The target is a TerB family tellurite resistance protein from Bacillota.

Target sequence: MDFFSKDQSFHTSSKYEPIYQFFNTKYKIGYKDLFLVCAAIGAKNDKRTQPLDQKGREFRSSFFSDKERKLVYSIILNDEEKGKNLESFSNSEFPKVARKLLQEYAEGGMDLLIEKVFKEKWNGHSLDDDHDRYEIDLLKYILADYKEVPF

Starting nanobody (VHH), numbered sequentially along the chain: QVQLVESGGGLVQAGGSLRLSCAASGLTFSSYFMGWFRQAPGKEREFVAAIDEDGRTSYADSVKGRFTISRDNSKNTQYLQMNSLKPEDTAVYYCAALLSDASLRPEDFDYWGQGTQVTVSS

Predicted structure:
């Protein structure tokens, strides 16, 4: 069963468009890159959120690097609910389930970043433009979060 | 100054072939995600094909198997080979470039060419 045997379309939700665009414009971090970071954070913390919509930026799985593909598989296979039952899905069902799961983890991961990292600097529609350390704040959060598990 | 210049459009009979070129200048071409979009009269601009920095590709379902996107970084040029053309392929074809990301939405692209007309007669 190969999630990448067909080109899968992913969307960010419009809810967090200002954050995605801010990181893209200020730090040159692509939407795909931030999406995958958020999905990893959500998966690590078992946080899934139904995305508001699929009206954000569209990108395709054919553009994931080999390392990004491995990350996506690790997120899907480690899911407590859907990952345990991968063999029960048909080849046509599995890619749709996996895509939905990844998008839910990405939305949930962004929810966590708002709660734990951005806090009051996110006012519900924009990040505080005077703050210039969001990239470092994100990196520190990721390092602290992952340190708790492996050691 | 960034410029994207399309060429190779024209009039062709159904079943025929055309090859579009997009020459880029004023940017580090090898670092850009490149796309082709098209717009028929009275319709919205739609995705046709894209190719990333590493040569990975994606196609609209309507052109899969008939169209092939490619790039030659030494010439700062991307190409769209269009085979088995249909009247439905009639449109203005646009070259587009995007830094740092991948997208199939026209509004996400940084730079656009002026377009080249493709007309497929029945």
């Amino acid at each position: 069963m190969d999630f990448f045997s067909k080109d899968q379309s992913f969307h960010t939700s419009s809810k967090y468009e200002p954050i995605y665009q801010f990181f893209n414009t200020k730090y040159k971090i692509g939407y795909k890159d931030l999406f995958l970071v958020c999905a990893a954070i959500g998966a690590k913390n078992d946080k899934r959120t139904q995305p508001l919509d699929q009206k954000g930026r569209e990108f395709r799985s054919s553009f994931f690097s080999d390392k990004e593909r491995k990350l996506v598989y690790s997120i899907i296979l480690n899911d407590e609910e859907k990952g345990k039952n991968l063999e029960s899905f048909s080849n046509s069902e599995f890619p749709k389930v996996a895509r939905k799961l990844l998008q839910e983890y990405a939305e949930g991961g962004m929810d966590l970043l708002i709660e734990k990292v951005f806090k009051e600097k996110w006012n519900g529609h924009s990040l505080d433009d005077d703050h210039d350390r969001y990239e470092i704040d994100l990196l520190k959060y990721i390092l602290a979060d992952y340190k708790e598990v492996p050691f | 100054q960034v410029q994207l210049v399309e060429s190779g459009g024209g009039l062709v009979q159904a079943g025929g072939s055309l090859r579009l070129s997009c020459a880029a200048s004023g940017l580090t071409f090898s670092s850009y995600f490149m796309g082709w979009f098209r717009q028929a009269p009275g319709k919205e601009r739609e995705f046709v094909a894209a190719i990333d920095e590493d040569g990975r590709t994606s196609y609209a379902d309507s052109v899969k198997g008939r169209f092939t996107i490619s790039r030659d970084n030494s010439k700062n040029t991307q190409y769209l080979q269009m085979n088995s053309l249909k009247p439905e392929d009639t449109a203005v074809y646009y070259c587009a470039a995007l830094l740092s990301d991948a997208s199939l939405r026209p509004e996400d692209f940084d730079y656009w060419g002026q377009g080249t007309q493709v007309t497929v007669s029945s």

All structures here are computed, and every statement about binding rests on scoring their interfaces rather than on measurement.

## Variant 1

The binder's CDR3 receives L98R, A102V and S103T. L98 grazes the target's R57, A102 brushes R57 through F59, and S103 rests against R57.

The set is predicted to be helpful and becomes the running best. V102 packs against the target's K32 and F63, while T103 spreads over Y31, R57, E58 and F59. R98 hydrogen-bonds to the target's N24 but sits near the like-charged R57, and binder D101 loses its salt bridge to that arginine. The added methyl groups probably improve the fit, though no mutation is tested alone.

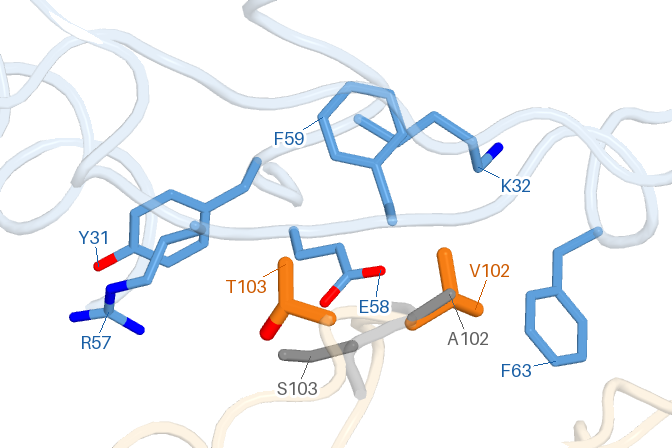
S103T and A102V near target Y31, K32, R57 and F63, with old side chains gray, new ones orange and target residues blue. Only one of the repeated predictions is pictured each time, with dashes for its possible hydrogen bonds; some don't hold up in repeat predictions, and the text doesn't count them.

## Variant 2

R56M in CDR2 accompanies L99H and V102A in CDR3. R56 lies against the target's F63 and S65, L99 has no lasting contact, and V102 touches K32 and F63.

This is a poorer predicted binder and is set aside. M56 only skims the target, H99 remains uninvolved, and A102 keeps F63 but loses K32. Binder R98 and D101 also lose their hydrogen bonds to the target's N24. Thinner packing at 56 and 102 may be responsible.

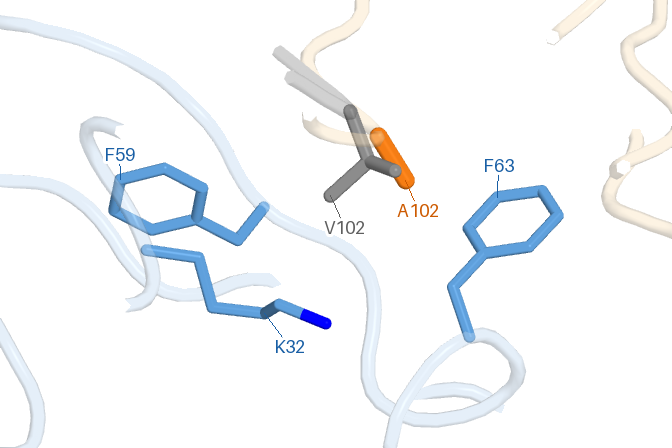
V102A beside target K32, F59 and F63.

## Variant 3

V102I and T103K enlarge neighboring binder residues. V102 contacts the target's K32 and F63, and T103 covers Y31 and the R57–F59 stretch.

The pair is predicted to be severely damaging, with no reliable binding geometry, and is dropped. Space may be limited here, and lysine would bring positive charge toward the target's R57.

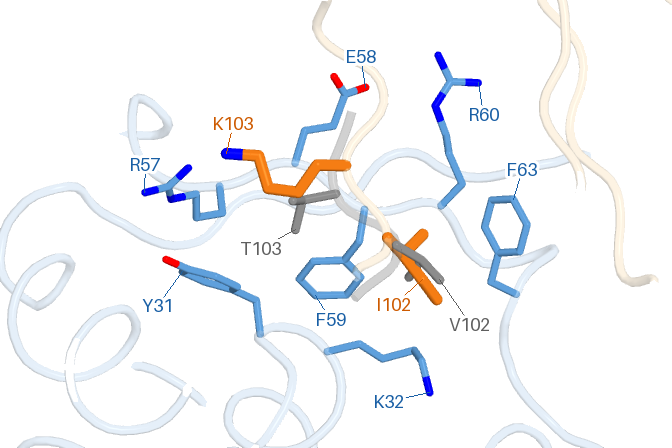
T103K and V102I among target Y31, K32, R57 and F63.

## Variant 4

T57D and S58A alter CDR2, and R105N alters CDR3. Binder T57 makes a backbone hydrogen bond with the target's S62, while S58 hydrogen-bonds to D7 and R60 and packs against R60 and F63. R105 bonds to the target's G56 backbone and lies against R57, a like charge.

The variant scores above the running best and replaces it. D57 keeps the backbone bond, A58 keeps the packing without the hydrogen bonds, and N105 touches the target only lightly. Binder R98 no longer crowds the target's R57, although D101 loses hydrogen bonds and nears the like-charged D33. Less repulsion around that target arginine plausibly outweighs these costs.

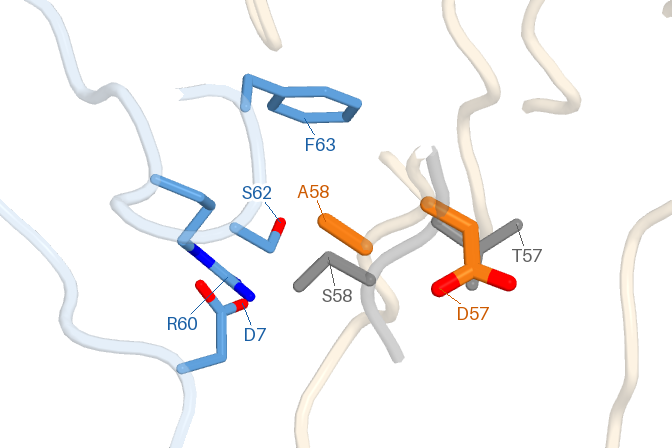
S58A and T57D next to target D7, R60, S62 and F63.

## Variant 5

The mutations are F33Y in CDR1 and D101N and D108E in CDR3. F33 packs against the target's F63, D101 sits near D33, and D108 hydrogen-bonds to Y31 and forms a salt bridge with R57.

These conservative swaps are predicted to be very harmful and are discarded. The model cannot place the binder with confidence. Glutamate preserves charge but may overshoot the salt bridge, and tyrosine adds a hydroxyl to a nonpolar contact.

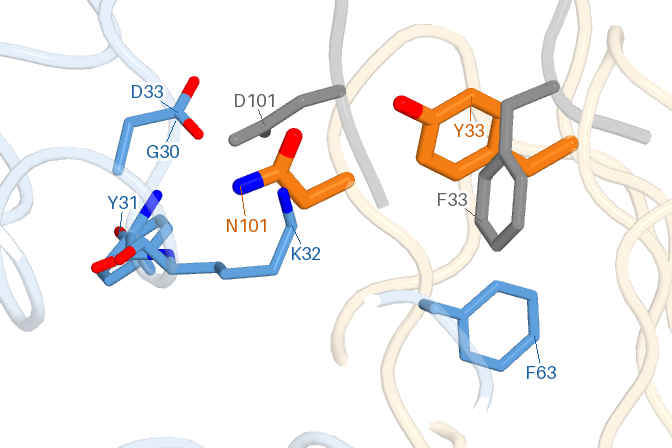
D101N and F33Y with target Y31, K32, D33 and F63.

## Variant 6

D101S, N105L and E107L make CDR3 less polar. D101 neighbors the target's D33, N105 grazes Y31, R57 and E58, and E107 forms a salt bridge with R57.

The variant scores far below the running best and is not kept. Its placement is uncertain, but leucine cannot reproduce the salt bridge, and any relief from removing the charge near the target's D33 seems insufficient.

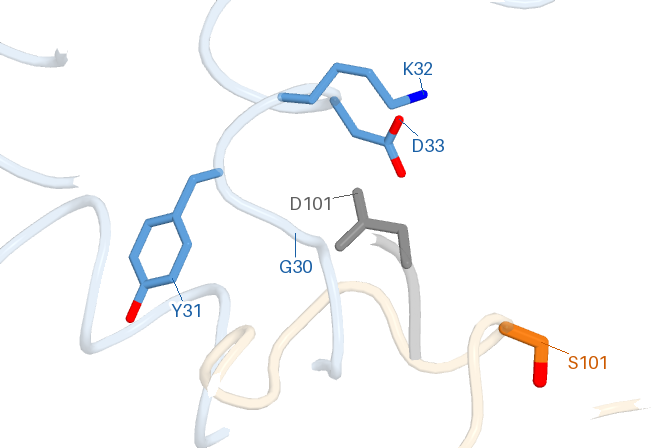
D101S near target Y31, K32 and D33, with the variant laid onto the earlier design's pose.

## Variant 7

L104M, D108L and D110W also fall in CDR3. L104 packs against the target's E58 and R60, D108 engages Y31 and R57, and D110 just reaches K28.

A much poorer predicted binder results, without a dependable pose, and the running best stands. Leucine at 108 can supply neither the hydrogen bond nor the salt bridge, which is a likely contributor.

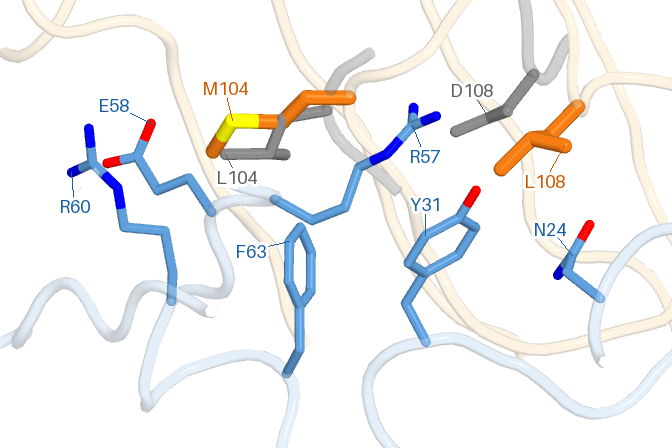
L104M and D108L by target Y31, R57, E58 and R60.

## Variant 8

R56K, D101E and D108T come together. Binder R56 rests on the target's S62 and F63 and hydrogen-bonds to the F64 backbone. D101 lies near the target's D33, and D108 bonds to Y31 and R57.

The combination is predicted to be highly damaging and is abandoned. No trustworthy complex emerges. Threonine removes a counter-charge for the target's R57, while lysine lacks arginine's flat, hydrogen-bonding guanidinium group, so either could matter.

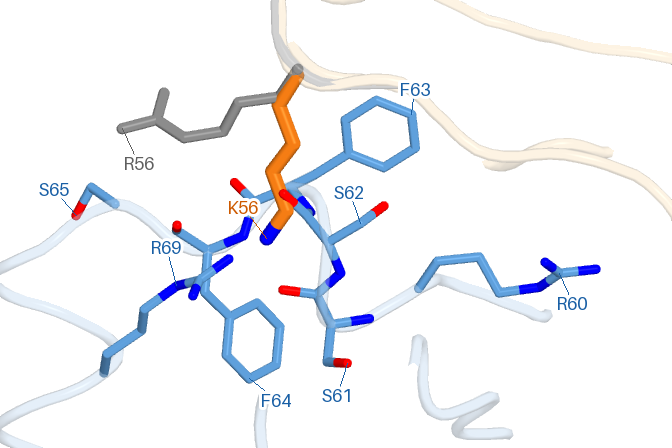
R56K near target S62, F63 and F64, with the variant laid onto the earlier design's pose.

## Variant 9

D52N in CDR2 joins R98G and N105K in CDR3. D52 packs against the target's F63, R98 hydrogen-bonds to N24, and N105 sits lightly by Y31, R57 and E58.

Predicted binding falls sharply, so none is retained. With the pose unresolved, the cause is unclear. Glycine may loosen the base of CDR3, and lysine returns positive charge to the vicinity of the target's R57.

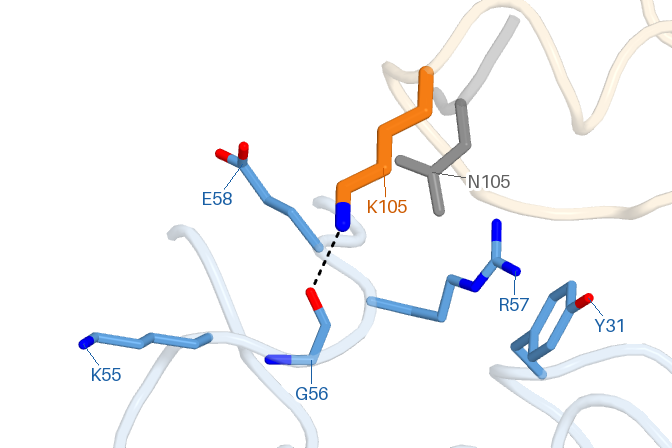
N105K beside target Y31, G56, R57 and E58.

## Variant 10

The binder takes D52I, D101N and E107D. D52 touches the target's F63, D101 is close to D33, and E107 pairs with R57.

This variant ranks far beneath the running best, has no convincing pose and is set aside. The shorter acid at 107 may miss its partner. Every variant replacing binder D101 has fared badly, suggesting that this aspartate matters, although it never changes alone.

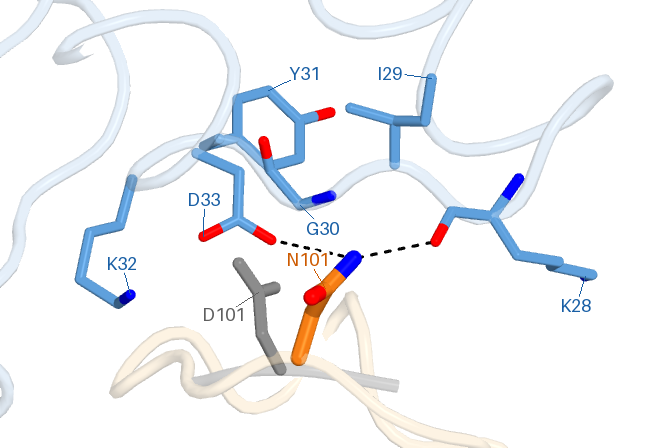
D101N near target G30, Y31, K32 and D33.

## Variant 11

D57T restores the binder's original threonine, alongside N105K. D57 holds a backbone hydrogen bond to the target's S62, and N105 brushes Y31, R57 and E58.

The two are predicted to be strongly harmful and are dropped. Yet T57 keeps the backbone bond, K105 bonds to the target's K55 and G56 backbone, and binder T103 gains packing on Y31 and R57. These contacts do not explain the decline. Charge might, since both mutations make the binder more positive near a strand bearing R57 and R60.

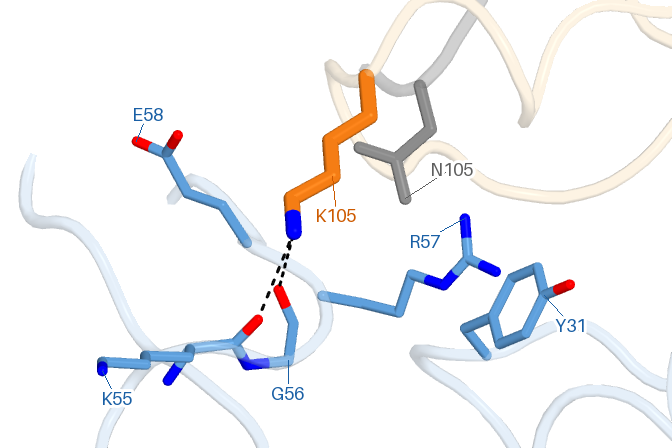
N105K with target K55, G56 and R57.

## Variant 12

D57T is combined with T103F and L104F. Binder D57 bonds through its backbone to the target's S62, T103 now just grazes Y31, and L104 packs against E58 and R60.

The variant is a far poorer predicted binder and goes no further. The model settles on no clear arrangement, perhaps because adjacent aromatic rings are too bulky to lie along the target's strand.

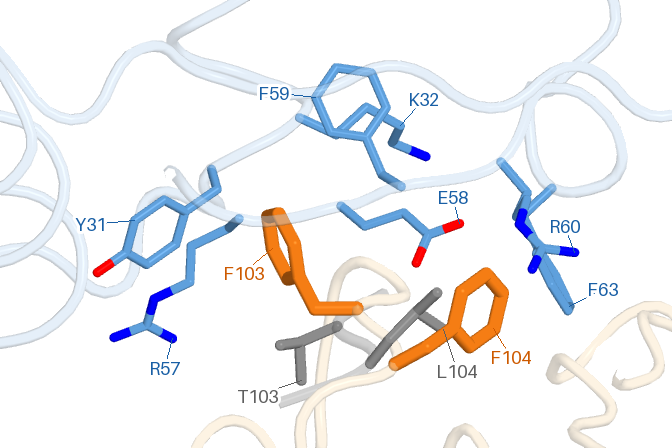
L104F and T103F among target Y31, R57, E58 and R60.

## Variant 13

A58T, L104I and N105L modify CDR2 and CDR3. Binder A58 lies against the target's R60 and F63, L104 against E58 and R60, and N105 lightly beside Y31, R57 and E58.

Together they are predicted to be very damaging, leaving the pose uncertain and the running best unchanged. Threonine may crowd a spot that accommodates alanine or serine, or leucine may suit the charged surroundings of 105 poorly.

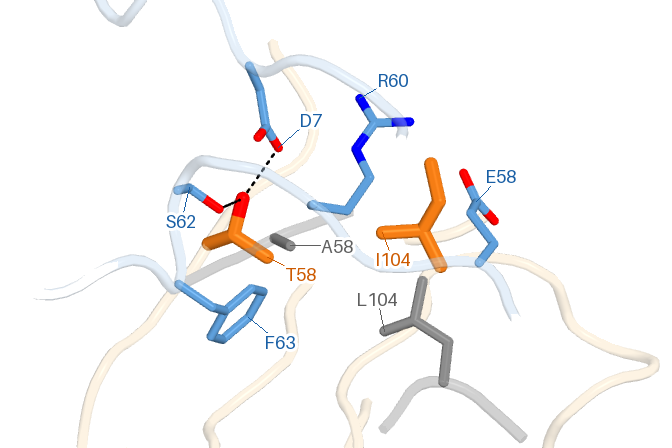
A58T and L104I near target E58, R60 and F63.

## Variant 14

A50K, I51V and R56S all lie in CDR2. A50 and I51 skim the target's F63, while R56 packs against S62 and F63 and bonds to the F64 backbone.

The variant scores well below the running best and is discarded. It yields no credible pose. Serine is probably too short to replace arginine's contacts, and lysine could force a charge against the target's F63 ring.

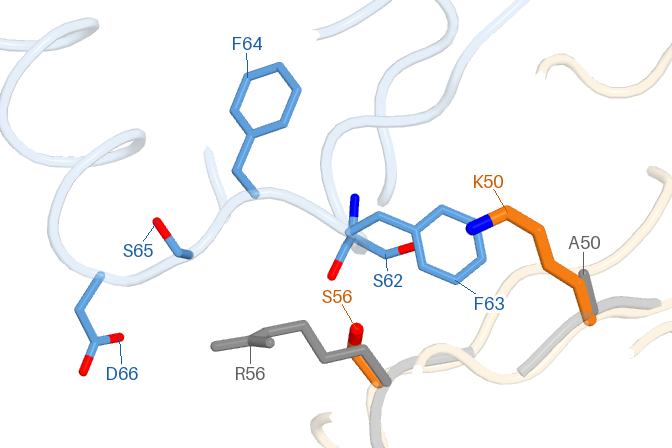
R56S and A50K by target S62, F63 and F64, with the variant laid onto the earlier design's pose.

## Variant 15

D52R is paired with L104I. Binder D52 packs against the target's F63, and L104 against E58 and R60.

The pair is predicted to be advantageous and is carried forward. R52 keeps the packing and adds a hydrogen bond to the target's F63 backbone. I104 also keeps its packing and forms a backbone-to-backbone hydrogen bond with E58. Binder R56 gains a salt bridge to the target's D66, and D101 leaves D33 and regains its bond to the Y31 backbone, although R98 loses N24.

Arginine's reach and isoleucine's preference for extended backbones may both contribute. L104I also appears in variant 13, so that loss probably reflects the accompanying mutations.

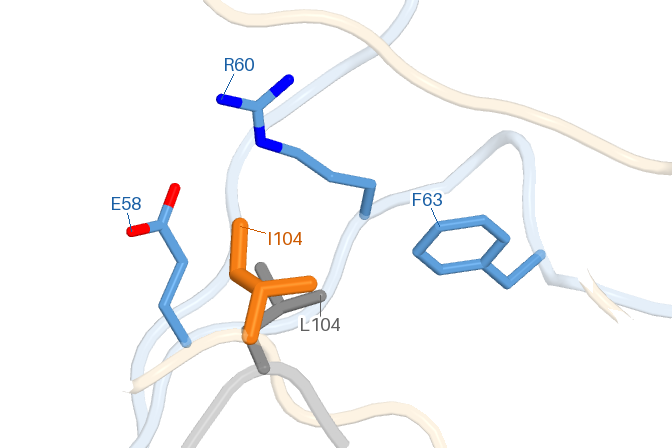
L104I against target E58, R60 and F63.

## What the predictions favor

Variant 15 is the best overall, with a confidently modelled interface and far better predicted binding than the start. It carries D52R, T57D, S58A, L98R, A102V, S103T, L104I and R105N.

Final sequence: QVQLVESGGGLVQAGGSLRLSCAASGLTFSSYFMGWFRQAPGKEREFVAAIREDGRDAYADSVKGRFTISRDNSKNTQYLQMNSLKPEDTAVYYCAARLSDVTINPEDFDYWGQGTQVTVSS

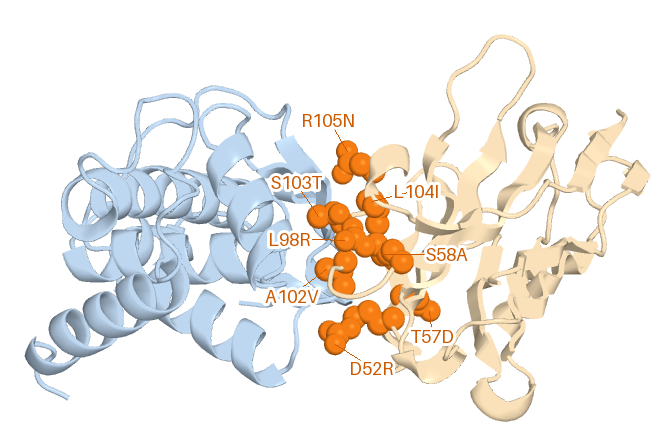
The final complex, with the target pale blue, the binder pale orange and side chains that differ from the start as orange spheres.

Because mutations come in groups, individual preferences remain inferences. The predictions favor surrounding the target's F63 with an aromatic ring at binder position 33, a small side chain at 58 and valine at 102. Arginines at binder positions 52 and 56 reach the neighboring target backbone, and R56 also pairs with D66.

Along the target's R57–R60 strand, the favored binder residues are the branched T103 and I104 and the neutral, polar N105. Binder D108 counters the charge of the target's R57, and D101 hydrogen-bonds to N24 and the Y31 backbone.

The predictions argue against bulky aromatics at binder positions 103 and 104, positive charge at 103 or 105, and replacing R56 or the acids at 101, 107 and 108, even with close chemical relatives.